The target was acyl carrier protein, with the sequence: MTLHFIRQLVIHTICNVVGETPEDVTALNKVELNTRDWEQVFSRLEATLDIQTDKLASTERTISIGTLARELHTKITDDIVI

The starting minibinder had the sequence: SYNARVRRRVFEKYKKLIYEAGSPEELPIFLSRLIEEVKREVRSGGLSAEDALELLDELVAEAEFVAAML

All structures and binding outcomes described here were computed by a predictive model, and none was measured experimentally.

The first step, E36R, replaced a glutamate in the binder's second helix that lay against the like-charged target residue D50. Carrying this mutation, the binder was predicted to attach far more firmly, and R36 was kept. The arginine remained against D50 and formed a salt bridge with it, so the gain probably reflected relief of charge repulsion, the new attraction, or both.

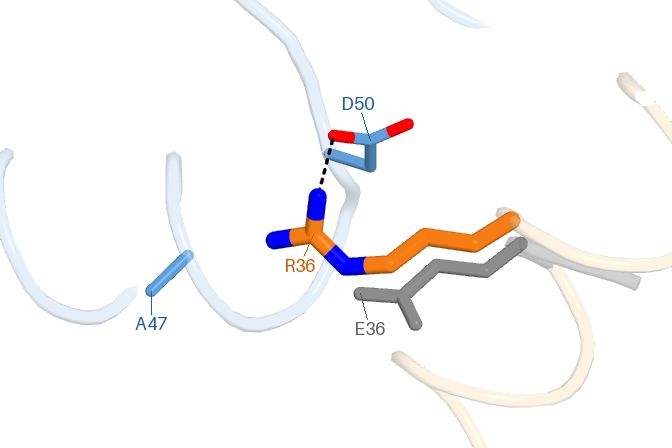
E36R beside target A47 and D50, with the old side chain in gray, the new one in orange and target residues in blue. The close-ups each come from a single predicted structure, whose polar contacts are dashed; a bond that most other predictions lack is treated as absent in the text.

P28L changed a proline in the same helix that only grazed target T48. The mutation likely made for a tighter binder than the best design so far, and it was carried forward. The leucine rested against target L9, and binder S32 gained a hydrogen bond to the backbone of target T48. A longer hydrophobic side chain may have helped to seat the helix.

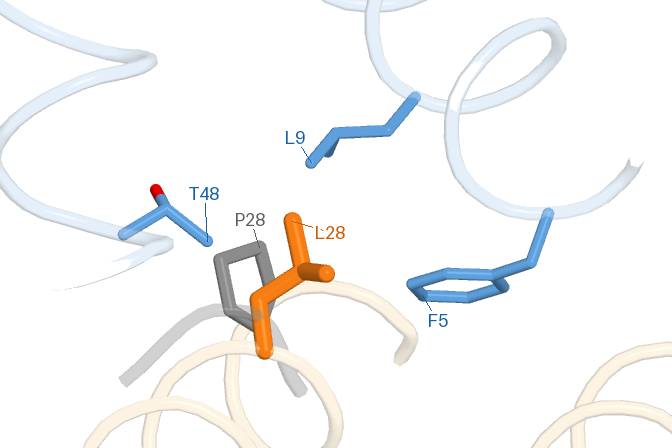
P28L with target F5, L9 and T48.

R36K exchanged the arginine, which now bonded to the backbone of target A47 as well as pairing with D50. In silico, the exchange made little difference, and arginine stayed. Lysine touched D50 but made neither the hydrogen bond nor the salt bridge, suggesting that the earlier gain came mostly from removing the negative charge.

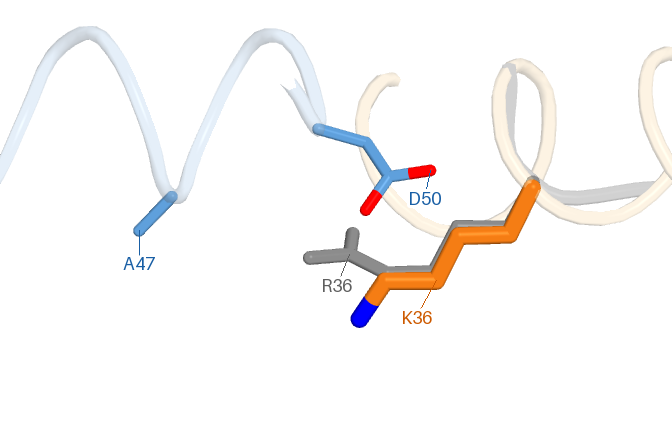
R36K with target A47 and D50.

The next step combined S32W and I35Y in the second helix. S32 had touched target T48 and bonded to the backbones of A47 and T48, while I35 had lain against target M1 and L49. The pair amounted to a large downgrade in predicted binding and was dropped. Tryptophan spread over target M1, F5, I6, L9, T48, L49 and I76, and tyrosine additionally reached I76 and I80, but the hydrogen bonds of binder positions 32 and 36 vanished, as did the R36 salt bridge. The added bulk may have disturbed the fit, although neither mutation could be blamed individually.

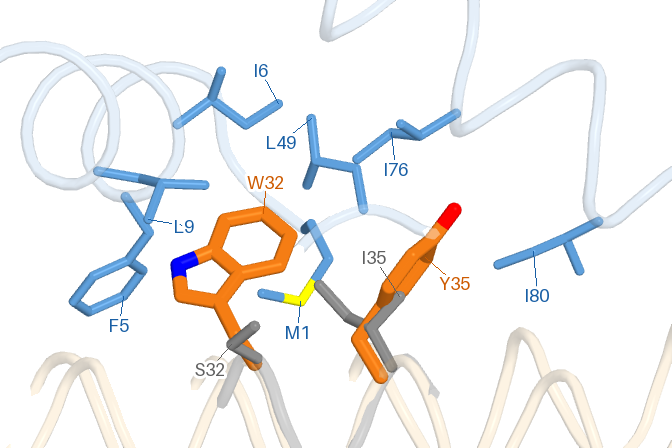
S32W and I35Y, the old binder laid onto the new pose, with target M1, F5, I6, L9, L49, I76 and I80.

A49R and L53F altered the third helix, where A49 had contacted target I80 and V81, and L53 target T77 and I80. In the model, they left the binder much worse at binding, and both were discarded. Phenylalanine kept the leucine's partners, whereas arginine retained only V81. This largely nonpolar patch may have resisted charge or bulk, but the two effects were not separated.

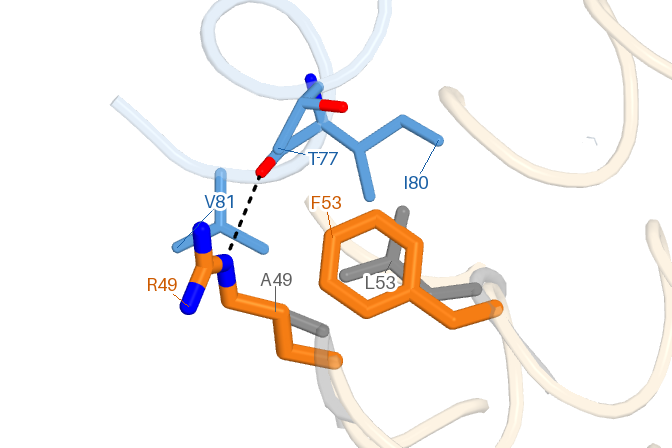
A49R and L53F with target T77, I80 and V81.

I35F enlarged the isoleucine lying against target M1 and L49. With this mutation, the binder was expected to attach less firmly, so isoleucine remained. The ring added a contact with target T48, but binder S32 and R36 lost their hydrogen bonds to the backbones of T48 and A47, respectively. An aromatic group here plausibly crowded its polar neighbours out of position.

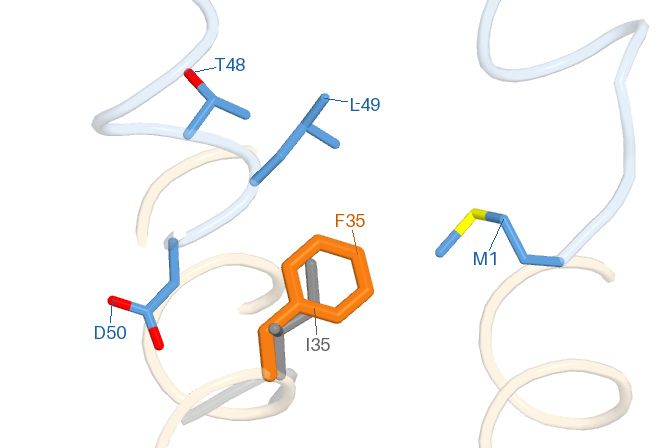
I35F with target M1, T48, L49 and D50.

P24K replaced a second-helix proline that had no stable contact with the target. The binder was predicted to be neither tighter nor looser, and the mutation was not kept. Lysine found no lasting partner either, consistent with a position outside the interface.

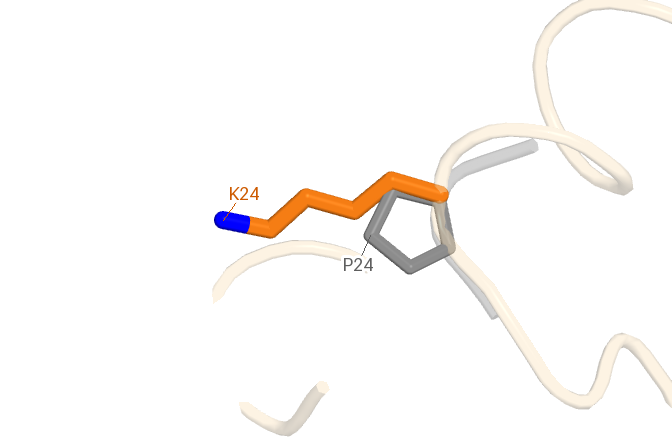
P24K, with no target residue near enough to be drawn.

E64V changed a third-helix glutamate resting on target F5. Checked computationally, it looked about even with the best design so far, which stood. Valine also touched F5, so that contact apparently needed no charge.

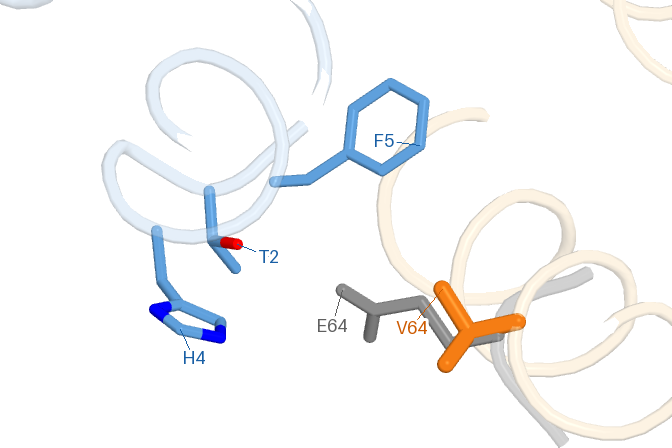
E64V with target T2, H4 and F5.

V60Y, one turn earlier in that helix, replaced a valine touching target M1 and F5. It represented a downgrade in modelled binding and was set aside. Tyrosine kept both partners and binder E64 gained a hydrogen bond to target H4, but binder S32 lost its bond to the T48 backbone. The ring may have been too large for the space.

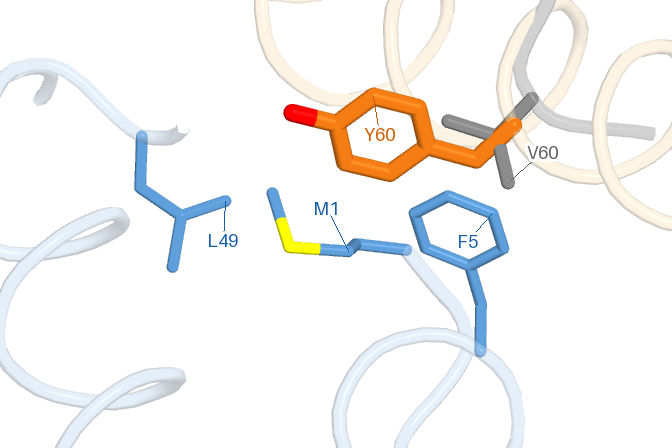
V60Y with target M1, F5 and L49.

S23V altered a binder loop serine with no persistent target contact. In the model, the variant appeared far worse at binding and was rejected. It could not be placed on the target with confidence, and the contacts offered no explanation. Serine often caps the start of a helix, so an effect on the binder's own fold was possible.

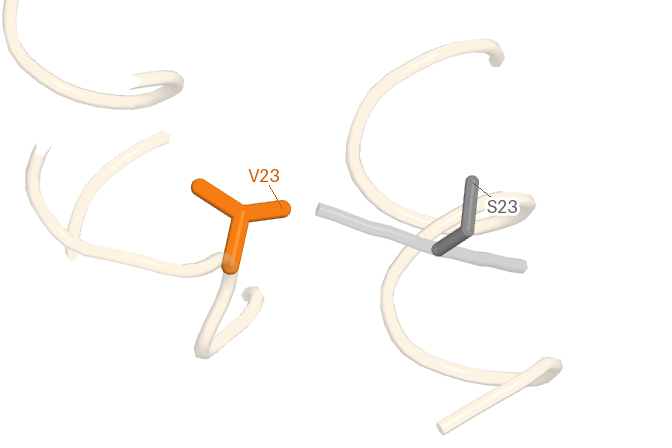
S23V laid onto the earlier design's pose, with no target residue near enough to be drawn.

K39N removed a second-helix lysine that formed salt bridges with target D50 and D79 and a hydrogen bond to the D50 backbone. Carrying asparagine, the binder was predicted to attach far less firmly, and lysine was retained. No reliable binding arrangement emerged, presumably because a short, neutral side chain could not link the two aspartates.

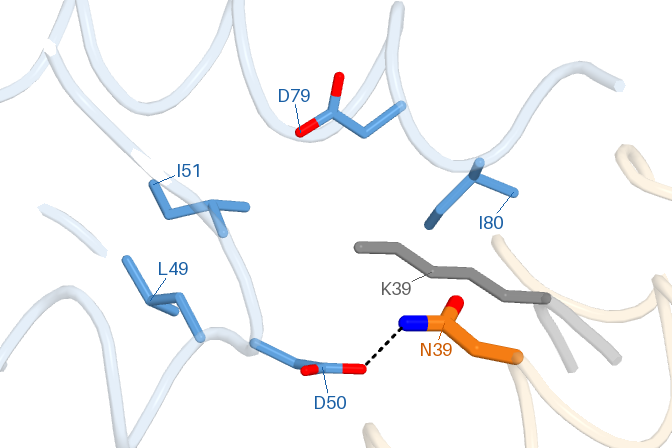
K39N with target L49, D50, I51, D79 and I80.

E64I returned to the glutamate beside target F5. The result was likely no tighter or looser a binder, and E64 stayed. Like valine, isoleucine preserved the F5 contact, again suggesting that extra hydrophobicity here offered little.

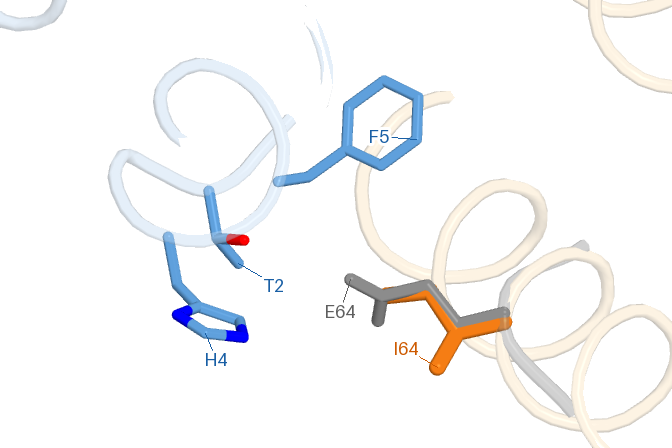
E64I with target T2, H4 and F5.

Y14F removed the hydroxyl from a first-helix tyrosine that did not consistently touch the target. In silico, binding looked essentially unchanged, and the mutation was not adopted. Phenylalanine likewise made no sustained contact.

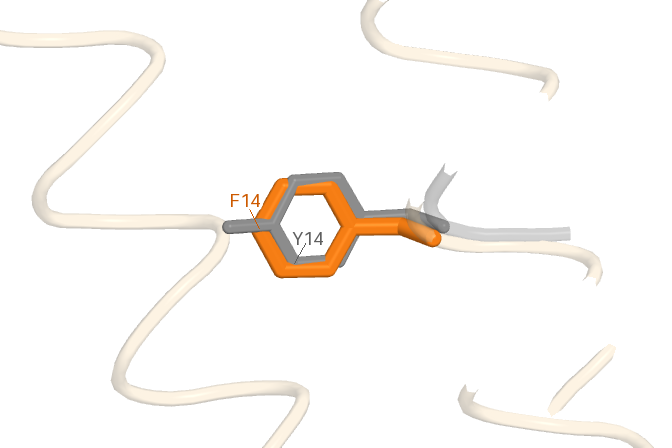
Y14F, with no target residue close enough to appear.

I35S put a small polar residue in place of the isoleucine contacting target M1 and L49. This was a large downgrade in computed binding and was discarded. The model gave no dependable placement for the variant, probably because hydrophobic packing had been lost. Together with I35F, this pointed to a need for a medium-sized nonpolar side chain.

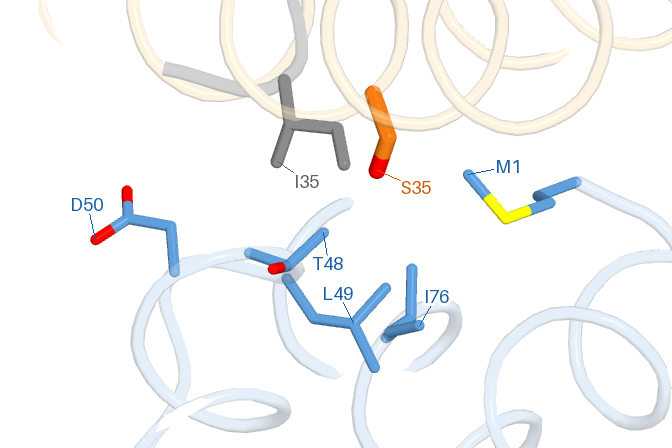
I35S with target M1, T48, L49, D50 and I76.

V60A and A63I were made together in the third helix, where V60 had touched target M1 and F5 and A63 had lacked a regular partner. In the model, the pair left the binder better at binding, and both were carried forward. A60 kept the valine's partners and I63 reached F5. Binder L31 gained contact with target T48 and binder E64 bonded to target H4, while binder L28 left target L9 and S32 lost its bond to the T48 backbone. Moving bulk along the helix may have accommodated F5 better, though neither mutation was tested alone.

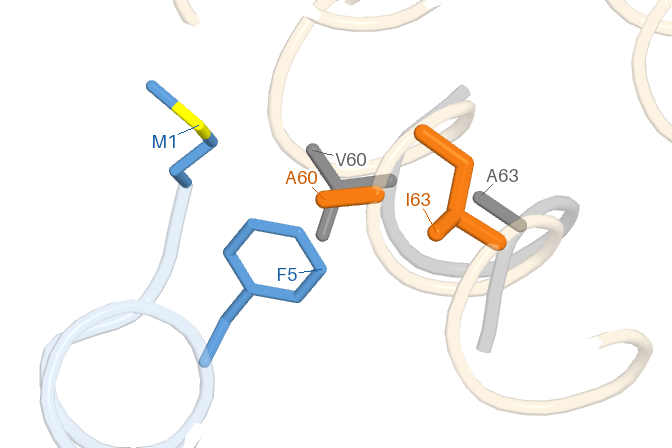
V60A and A63I with target M1 and F5.

R36E was then combined with L56F. R36 had engaged target D50 and the A47 backbone, and L56, in the third helix, had touched target M1. With both mutations, the binder was predicted to attach far less firmly, and neither was kept. E36 had no stable partner, while F56 contacted M1 and F5. The binder shifted, bringing its L27 and L28 to target H12 and L28 also to N16, and separating its L31 and S32 from the A47–T48 region. Renewed repulsion from D50 was a plausible cause, but L56F could have contributed.

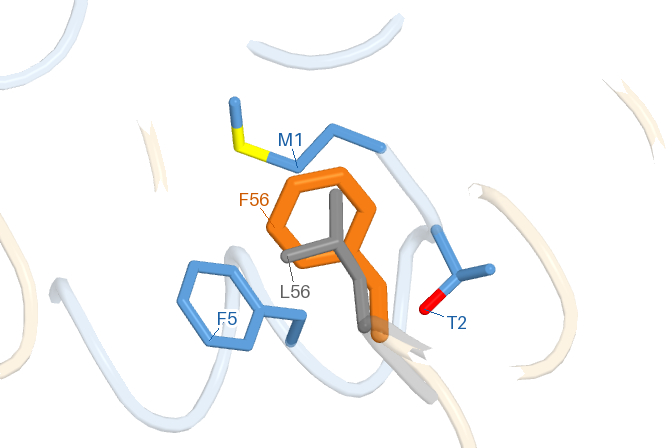
L56F, the old binder laid onto the new pose, with target M1, T2 and F5.

R36K and L56V changed the same arginine at target A47 and D50 and the same leucine at target M1. The predicted binder was neither tighter nor looser than the best design so far, which was retained. Lysine touched D50 without the arginine's polar bonds, and valine still reached M1. Small packing changes elsewhere, including binder L31 meeting M1 as A60 left it, may have offset one another.

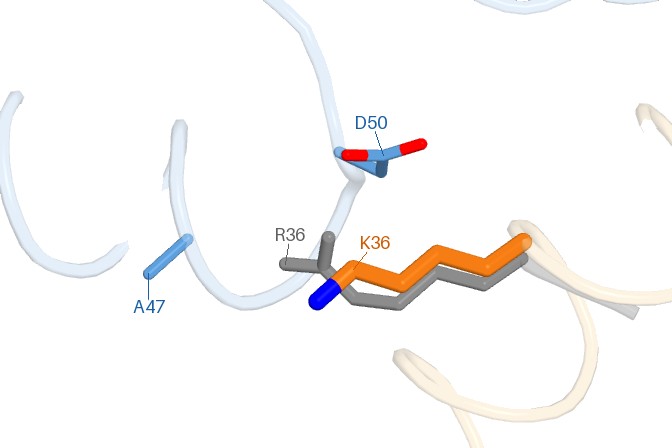
R36K with target A47 and D50.

The best design overall came from the fifteenth step. It carried P28L, E36R, V60A and A63I, had a confidently modelled interface, and was predicted to bind far better than the starting design. Its sequence was: SYNARVRRRVFEKYKKLIYEAGSPEELLIFLSRLIREVKREVRSGGLSAEDALELLDELAAEIEFVAAML

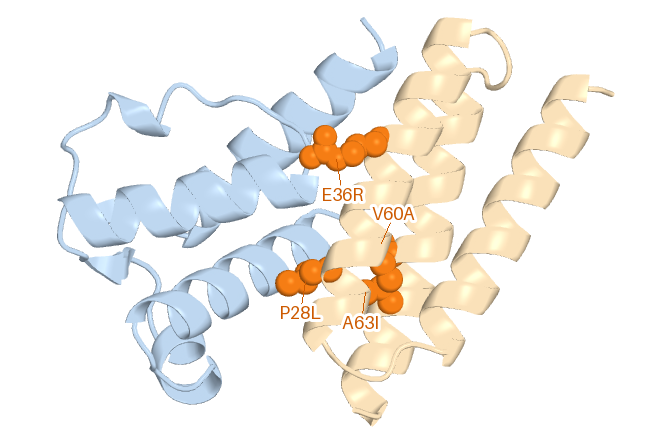
The final complex, with the target in pale blue, the binder in pale orange and side chains that differ from the start as orange spheres.

The predictions favored a binder whose second and third helices met both the acidic and the nonpolar parts of the site. Target D50 and D79 called for lysine at binder position 39, and D50 for arginine or lysine at 36. Isoleucine at 35 suited target M1 and L49, beside a small serine at 32 that bonded to the target backbone, and leucine was preferred to proline at 28. Target F5 was best served by binder L31 with the combination of a small A60 and a larger I63. Binder A49 and L53 covered target T77, I80 and V81, while L56 and D57 engaged target M1.

The predictions disfavored glutamate at binder position 36, asparagine at 39, aromatic rings at 35 or 60, serine at 35 and valine at loop position 23, as well as the bulky pairs tried at 32 and 35 and at 49 and 53. The substitutions at 14, 24 and 64 mattered little. Overall, modelled binding depended more on matching charge and side-chain size than on simply adding contacts.